# A nanobody against a HicA family toxin

The surface covered by this nanobody was a hydrophobic patch of helical leucines and methionine, flanked by charged helical side chains and a loop bearing two glutamates. It belonged to the target, a HicA family toxin from a type II toxin-antitoxin system.

Target sequence: MGALSNVSIAQFRAVLTMLGLRCVRTKGGHEAWQEEGMFRPVIFQTHVDPVPEFIIRSNIRTLGITREEFIRLLNS

Starting nanobody: QVQLVESGGGLVQAGGSLRLSCAASGFNVDYMNMAWFRRAPGKEREFVAYIKRFGSDTEYTDSVKGRFTISRDHAKNTVSLQMNSLRPEDTAVYYCAKMPVSGPWEANYWGQGTRVTVSA

Modelled complex:
């Protein structure tokens, strides 16, 4: 099964931190993570753990990285 | 705290070579989009070379293609620019830059620059 089906909120935050993003907003049970110069933030719900796989896939697209690159960061 | 420190600049004769180095602290160069820019006297800063995170893609401005090579060294956490077949037109201050993970083509961190002078 895909490595993306069991990514915890803590793991996801760690990957975003490795990529240089920081949490810039928390509202309504969501966190928004961004670095200066990004067109739009990465957003996910903080009350759903593990992070749903489709949310991971959507945010990988927003980050402009591949699934394989994301998995490398998870295993770092 | 993010810092970028360039080194390796100097005076070289046309046709010669130099290798610039950019030491990064506060982030891992493997995970970041990195670039070199340069500013010639009296001109605006211009793009030179880019390397996408994980080393998957590089891009170069047309005037340096085939002569310059951007690379990174994971162990030293550095990005380098190998400059071969140098021309007087390459005379500039060269800047290392960290580019955002996505978004506009503008650096979010710059080094102080290293001066390269190419004599005829």
């Amino acid at each position: 099964m895909g490595a993306l089906s069991n990514v915890s909120i803590a793991q996801f935050r760690a990957v975003l931190t490795m990529l240089g993003l920081r949490c810039v907003r928390t509202k309504g049970g969501h966190e928004a993570w961004q670095e200066e110069g990004m067109f739009r933030p990465v957003i996910f719900q903080t009350h759903v753990d593990p992070v749903p796989e489709f949310i991971i896939r959507s945010n990988i697209r927003t980050l402009g990285i591949t699934r394989e690159e994301f998995i490398r960061l998870l295993n770092s | 705290q993010v810092q970028l420190v360039e080194s390796g600049g100097g005076l070289v004769q046309a046709g010669g070579s130099l290798r610039l180095s950019c030491a990064a602290s506060g982030f891992n160069v493997d995970y970041m989009n990195m670039a070199w820019f340069r500013r010639a006297p009296g001109k605006e800063r211009e793009f030179v070379a880019y390397i996408k995170r994980f080393g998957s893609d590089t891009e170069y401005t047309d005037s340096v293609k085939g002569r310059f090579t951007i690379s990174r060294d994971h162990a030293k956490n550095t990005v380098s620019l190998q400059m071969n077949s140098l021309r007087p037109e390459d005379t500039a201050v060269y800047y290392c830059a960290k580019m955002p993970v996505s978004g506009p083509w503008e650096a979010n961190y710059w080094g102080q620059g290293t001066r390269v002078t190419v004599s005829a």

Numbering ran sequentially along each chain, without an antibody scheme. Every structure and outcome here was computed from predictions of the interface, and none was measured.

At the start, the binder's CDR1 loop rested on target Met18, Leu19 and Leu73, while CDR2 reached from target Leu63 to Leu73. CDR3 touched target Thr62 and Leu63 and held the loop around Glu35.

## The helical face and the acidic loop

The first variant, p.Phe54His/p.Pro100Gln, was predicted to engage the target far less strongly than the starting design. Binder Phe54 had lain against target Glu69, Arg72 and Leu73, and Pro100 against target Gly37. Both replacements were more polar and perhaps ill suited to such packing, but no reliable model of the complex emerged to show it.

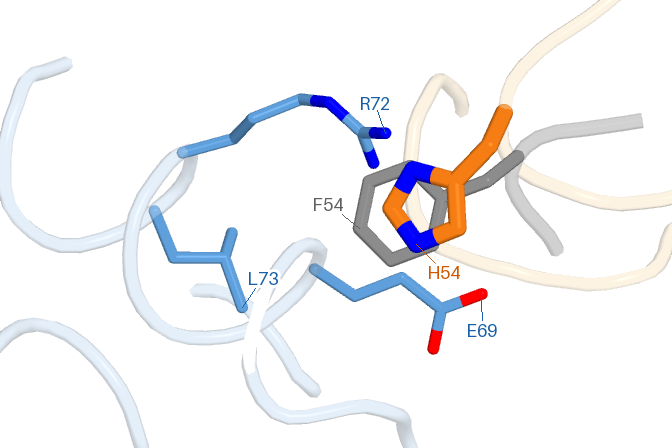
The p.Phe54His substitution, with the old side chain gray, the new one orange, and target Glu69, Arg72 and Leu73 blue. Only one of the repeated predictions is pictured each time, with dashes for its possible hydrogen bonds; the text counts only contacts that most of the models share.

The computed outcome of p.Tyr31Phe/p.Phe54Leu/p.Pro100Val was a gain in binding. Binder Phe31 stayed on target Met18 and Leu73, Leu54 added a hydrogen bond from its backbone to target Arg72, and Val100 reached target Met38 as well as Gly37. Binder Lys52 formed a salt bridge with target Glu69, although Arg53 and Ser102 lost hydrogen bonds to the target's backbone. A better hydrophobic fit was plausible, and all three substitutions were carried forward.

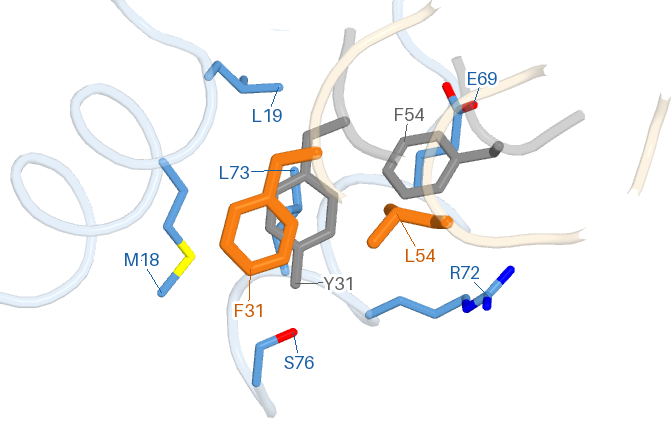
The p.Tyr31Phe/p.Phe54Leu substitutions beside target Met18, Glu69, Arg72 and Leu73.

Modelling placed p.Asp30Glu/p.Gly55Ser/p.Val100Ile about level with the best design so far, which was retained. Binder Ile100 covered target Gly37 and Met38 just as valine had, while Glu30 and Ser55 made no lasting contact. The extra carbon at position 100 apparently found nothing new to cover.

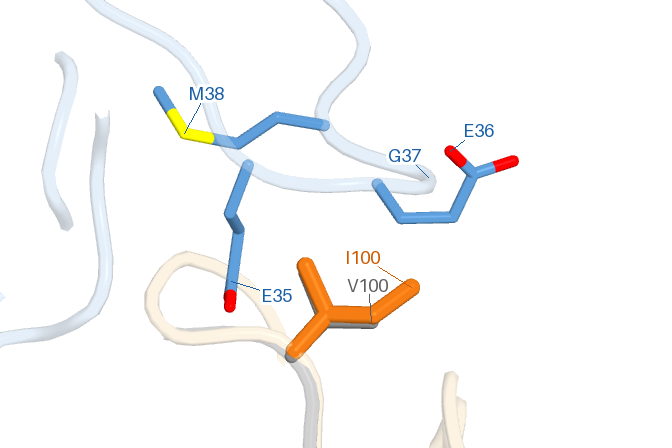
The p.Val100Ile substitution along the target loop from Glu35 to Met38.

For p.Arg53Trp/p.Met99His/p.Ser102Tyr/p.Tyr109His, the predicted effect on binding was highly unfavorable. Binder Arg53 had formed a salt bridge with target Glu69, and Ser102 had sat against target Leu63; the other two only grazed the acidic loop. Lost charge and added bulk were possible causes, but the variant could not be placed with confidence.

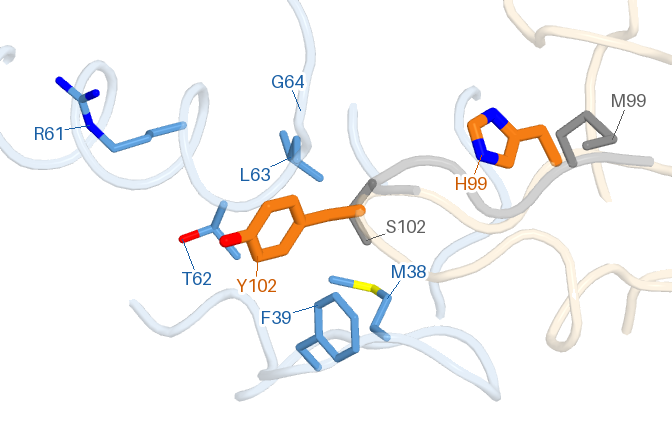
The p.Met99His/p.Ser102Tyr substitutions with target Met38, Phe39, Thr62 and Leu63.

## The hydrophobic patch and its rim

The p.Phe31Met/p.Val101Ile variant was expected to bind less strongly than the best design so far. Binder Met31 kept the ring's partners, target Met18 and Leu73. Binder Ile101 preserved its backbone hydrogen bond to target Glu35 but shifted from Leu19 and Met38 to Leu21 and Leu63. Binder Arg53 also lost its salt bridge, suggesting that modest changes of shape had disturbed the wider fit.

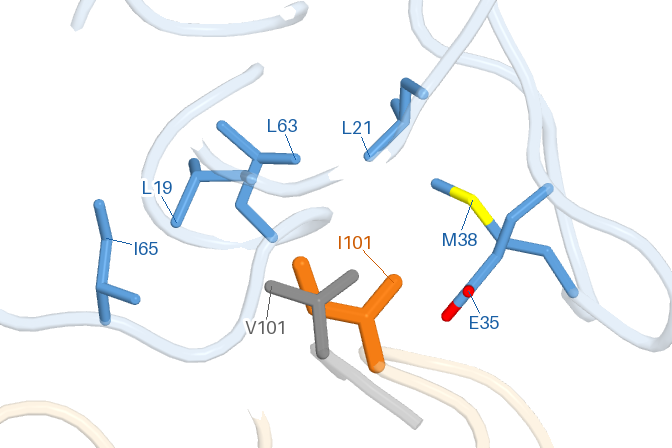
The p.Val101Ile substitution among target Leu19, Leu21, Glu35, Met38 and Leu63.

The outcome of p.Lys52Ser/p.Val100Ile/p.Ser102Asn was a loss of predicted binding. Binder Ile100 packed as valine had, and Asn102 added contact with target Met38 and a hydrogen bond to the Thr62 backbone. The binder's short, neutral Ser52, however, gave up the salt bridge to target Glu69, which may have outweighed those additions.

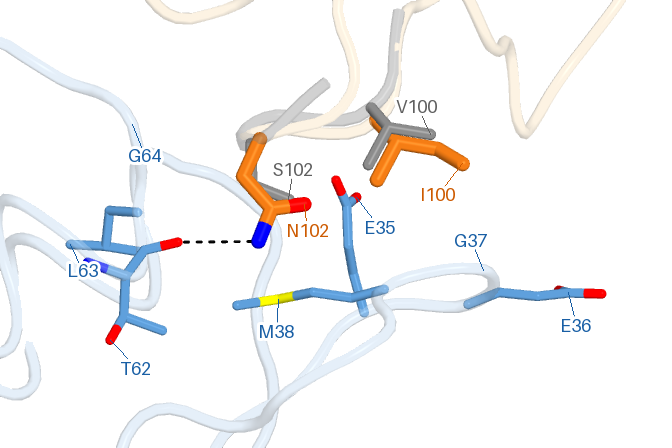
The p.Val100Ile/p.Ser102Asn substitutions near target Gly37, Met38, Thr62 and Leu63.

The calculations put p.Phe31His/p.Met99Phe far below the best design so far. Binder Phe31 had covered target Met18 and Leu73, nonpolar partners probably less suited to histidine, while Met99 had only brushed target Glu35. Without a trustworthy bound structure, neither substitution could be singled out.

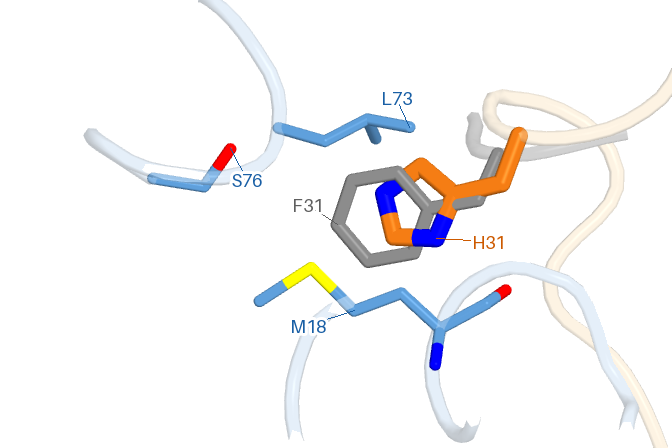
The p.Phe31His substitution facing target Met18, Leu73 and Ser76.

With p.Phe31Leu/p.Lys52Asn, the modelled effect on binding was strongly unfavorable. Leucine offered less surface than the binder's ring to target Met18 and Leu73, and asparagine had no charge to pair with target Glu69. Either might have mattered, though the new contacts remained uncertain.

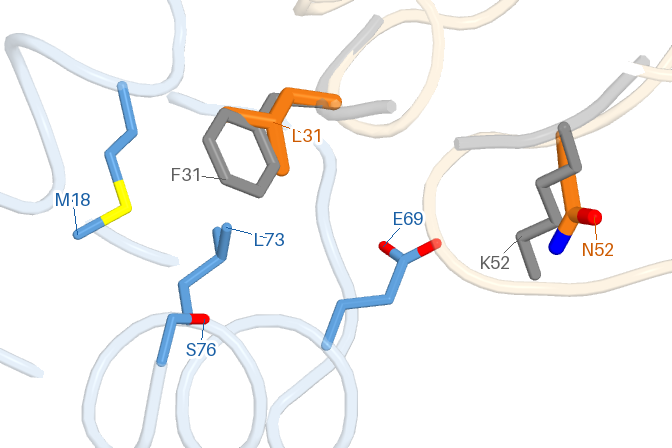
The p.Phe31Leu/p.Lys52Asn substitutions with target Met18, Glu69, Leu73 and Ser76.

## Around target Glu35 and Glu69

The p.Arg53Tyr/p.Ser102Gly/p.Asn108Glu variant was predicted to hold the target much more weakly than the best design so far. Binder Asn108 had hydrogen-bonded to target Glu35 and the Glu36 backbone, where another glutamate would probably be repelled. Tyrosine also removed a positive charge facing target Glu69, and glycine a side chain touching target Leu63. No dependable binding arrangement was found.

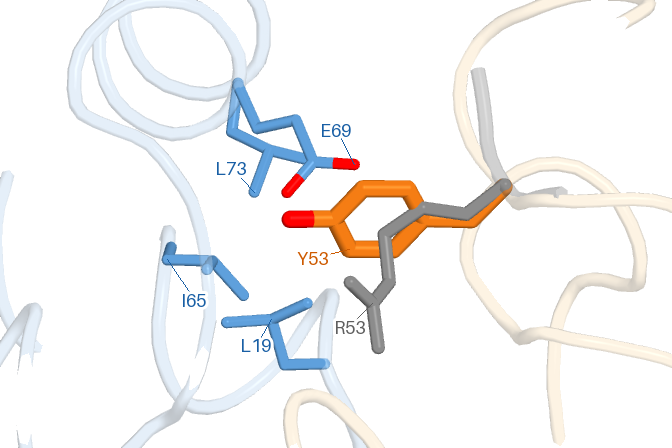
The p.Arg53Tyr substitution, with the variant laid onto the earlier design's pose, near target Leu19, Ile65, Glu69 and Leu73.

The computed result of p.Arg53Ala/p.Val101Tyr/p.Ser102Ala/p.Tyr109Phe was a large loss of binding. Binder Val101 had nestled among target Leu19, Glu35 and Met38, where tyrosine may have been too large, and Ala53 could not pair with target Glu69. The model was too uncertain to confirm either explanation.

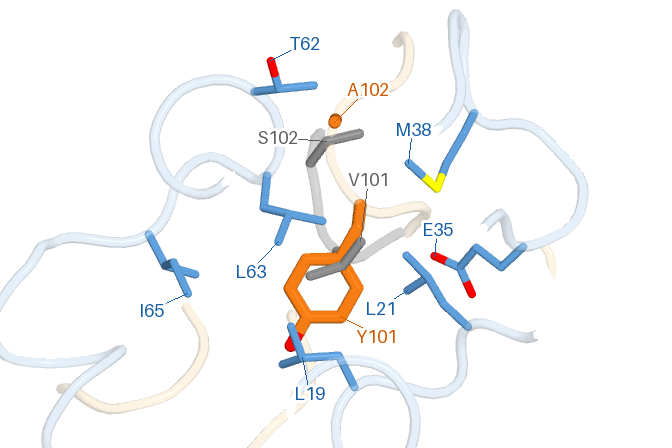
The p.Val101Tyr/p.Ser102Ala substitutions among target Leu19, Glu35, Met38 and Leu63.

Prediction ranked p.Gly55Ser/p.Ser56Thr/p.Met99Leu/p.Val100Pro far beneath the best design so far. The first three positions had little or no target contact before or after. Binder Pro100 kept target Gly37 but lost Met38, and binder Val101 stopped packing against target Glu35. Proline's rigid ring may have fitted this loop poorly, even though binder Arg53 and Ser102 regained hydrogen bonds to the target's backbone.

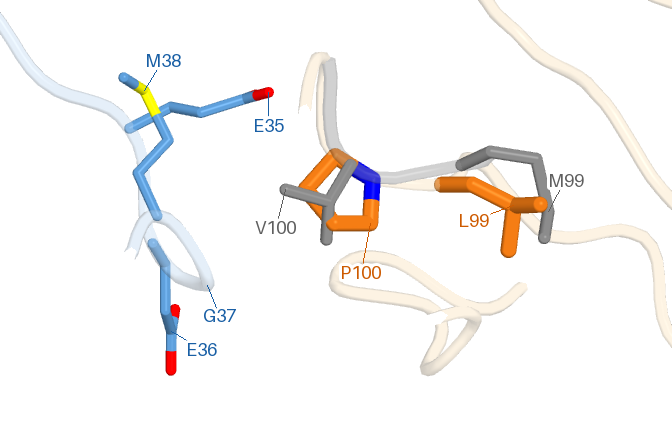
The p.Met99Leu/p.Val100Pro substitutions beside target Glu35, Glu36, Gly37 and Met38.

For p.Leu54Asp/p.Gly55Tyr/p.Ser102Val/p.Asn108Leu, the expected effect on binding was very unfavorable. Aspartate brought a negative charge to a position that had faced target Glu69 and Leu73, and leucine lacked the amide with which binder Asn108 could bond to the acidic loop. These remained inferences, since the complex could not be modelled reliably.

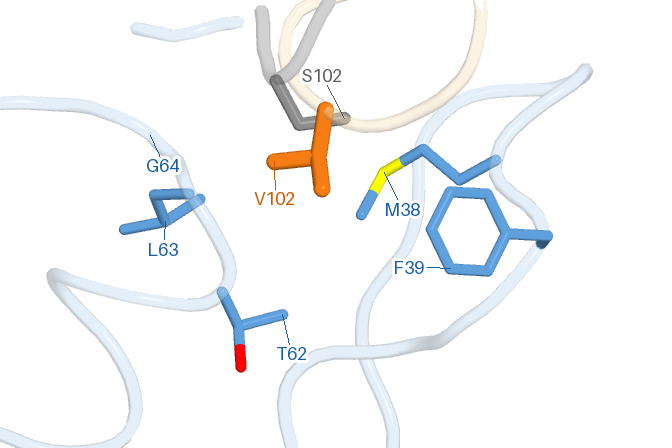
The p.Ser102Val substitution near target Met38, Phe39, Thr62 and Leu63.

The p.Arg53Asn/p.Ser102Thr variant was predicted to bind about as strongly as the best design so far, and was not adopted. Binder Asn53 gave up the salt bridge to target Glu69, while Thr102 exchanged target Leu63 for Met38 and Thr62. New contacts may have compensated: binder Lys52 bonded to the backbone of target Gly64, and Leu54 reached target Ile65.

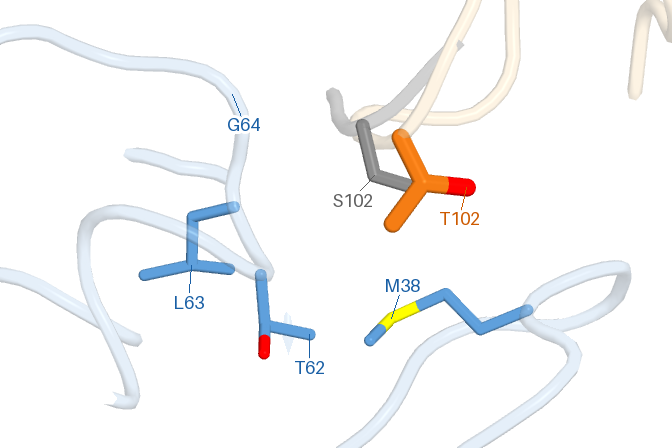
The p.Ser102Thr substitution with target Met38, Thr62, Leu63 and Gly64.

## CDR1 over target Leu19

The outcome of p.Met32Ile/p.Gly55Ser was a gain in modelled binding. Binder Ile32 lay on target Leu19 as methionine had, and Ser55, like glycine, only skimmed target Arg72. A stiffer, branched side chain may have suited that leucine, but the contacts did not explain the gain. Both substitutions were carried forward.

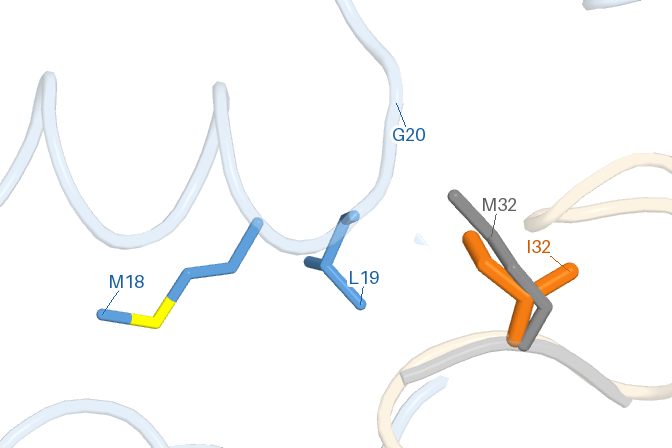
The p.Met32Ile substitution beside target Met18, Leu19 and Gly20.

Modelling placed p.Ile32Arg/p.Leu54Lys/p.Tyr109Asp far below the best design so far. Binder Arg32 gained a salt bridge to target Glu35 and a hydrogen bond to the Leu19 backbone, while binder Asp109 made no stable contact. Binder Lys54, however, left target Leu73 and brought its positive charge close to Arg72. That repulsion probably hurt, as may the separation of binder Phe31 from target Met18 and of binder Lys52 from target Glu69.

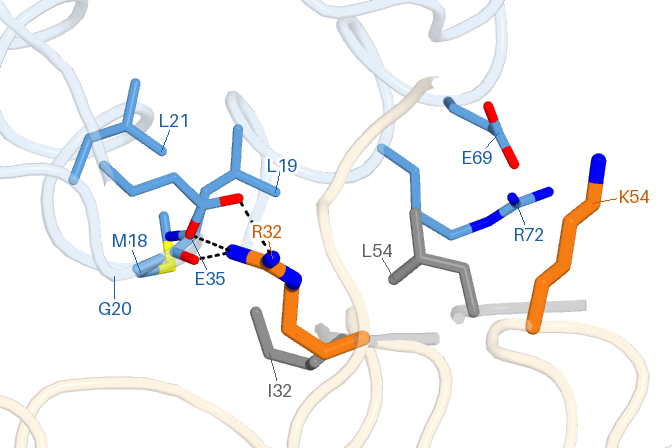
The p.Ile32Arg/p.Leu54Lys substitutions with target Leu19, Glu35, Glu69 and Arg72.

## CDR2 and the middle of CDR3

For p.Lys52Arg/p.Ser56Asp/p.Ser102Asn/p.Glu106Thr, the predicted effect on binding was favorable, and all four were kept. Binder Arg52 maintained the salt bridge to target Glu69, and Asn102 stayed on target Leu63 while bonding to the Thr62 backbone. Binder Val101 traded packing against target Glu35 for Leu21; binder positions 56 and 106 still lacked steady contacts. Asn102 had earlier appeared in a loss alongside Ser52, so its hydrogen bond may have paid off only with the salt bridge intact.

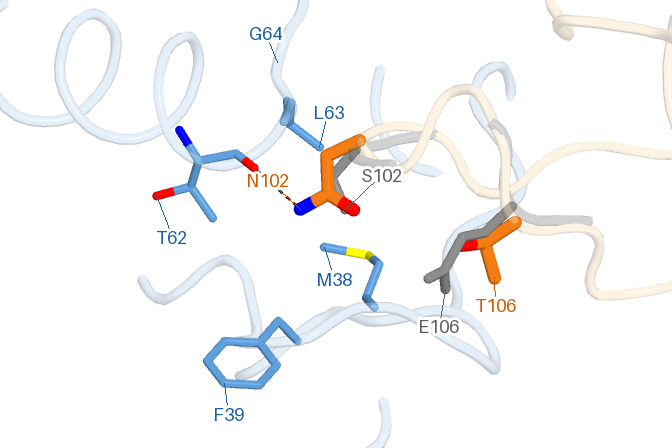
The p.Ser102Asn/p.Glu106Thr substitutions with target Met38, Phe39, Thr62 and Leu63.

The p.Arg52Lys/p.Val101Ile variant was computed to engage the target far less strongly than the best design so far. Binder Lys52 failed to hold target Glu69, Ile101 lost target Leu21 and Leu63, and binder Phe31 came off target Met18. Because lysine had made that salt bridge in earlier designs, the larger isoleucine may have shifted the fit, although it was never tested alone.

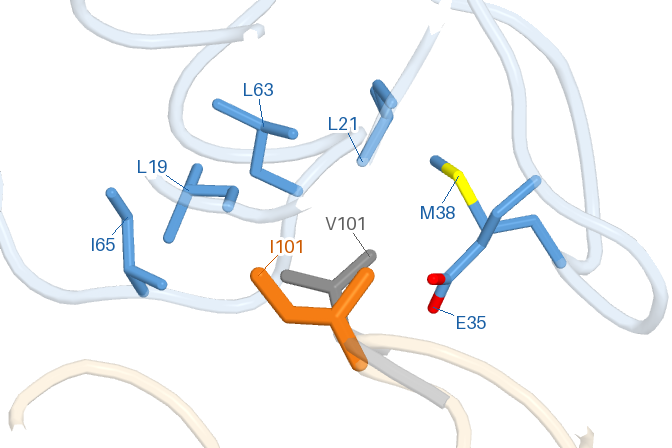
The p.Val101Ile substitution with target Leu19, Leu21, Met38 and Leu63.

The predicted outcome of p.Arg52Pro/p.Arg53Asp/p.Val100Leu/p.Asn108His was a large loss of binding. Both binder arginines had paired with target Glu69, which aspartate would be expected to repel. The other substitutions altered residues that had held the target loop from Glu35 to Met38, and no convincing complex emerged to separate these effects.

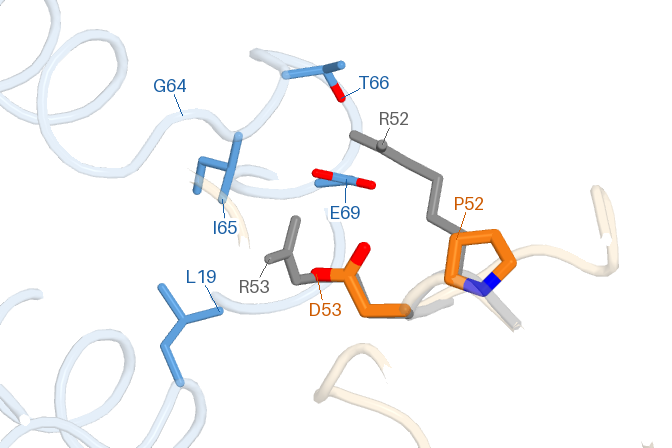
The p.Arg52Pro/p.Arg53Asp substitutions, with the variant laid onto the earlier design's pose, near target Gly64, Ile65 and Glu69.

## The whole interface

The best design overall carried p.Tyr31Phe/p.Met32Ile/p.Lys52Arg/p.Phe54Leu/p.Gly55Ser/p.Ser56Asp/p.Pro100Val/p.Ser102Asn/p.Glu106Thr. Its interface was modelled with confidence, and its predicted binding was far better than that of the starting design.

Final nanobody: QVQLVESGGGLVQAGGSLRLSCAASGFNVDFINMAWFRRAPGKEREFVAYIRRLSDDTEYTDSVKGRFTISRDHAKNTVSLQMNSLRPEDTAVYYCAKMVVNGPWTANYWGQGTRVTVSA

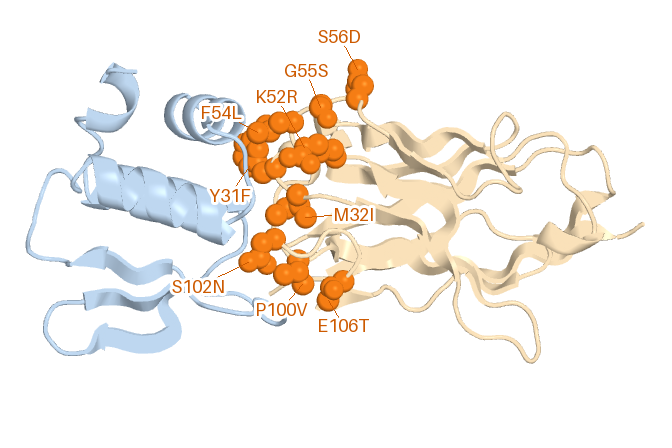
The final complex, with the target pale blue, the binder pale orange, and side chains that differ from the start as orange spheres.

Since substitutions always came in groups, the preferences at single positions were inferred. Over target Met18, Leu19 and Leu73, the predictions favored hydrophobic binder side chains: phenylalanine at 31, isoleucine at 32 and leucine at 54. In CDR3 they favored valine or isoleucine at 100, against target Gly37 and Met38, and a compact valine at 101, among target Leu19, Leu21, Met38 and Leu63.

Around that core, they favored polar partners. Target Glu69 was best met by a positive charge at binder position 52, supported by Arg53, which proved replaceable in one variant. Target Glu35 was held by binder Asn108, the Val101 backbone and Lys98, which was never varied, while binder Asn102 bonded to the backbone of target Thr62.

The predictions went against variants that put histidine or a charge at binder position 54, replaced Phe31 or Asn108, enlarged Val101, placed proline or glutamine at 100, or removed the positive charge at 52.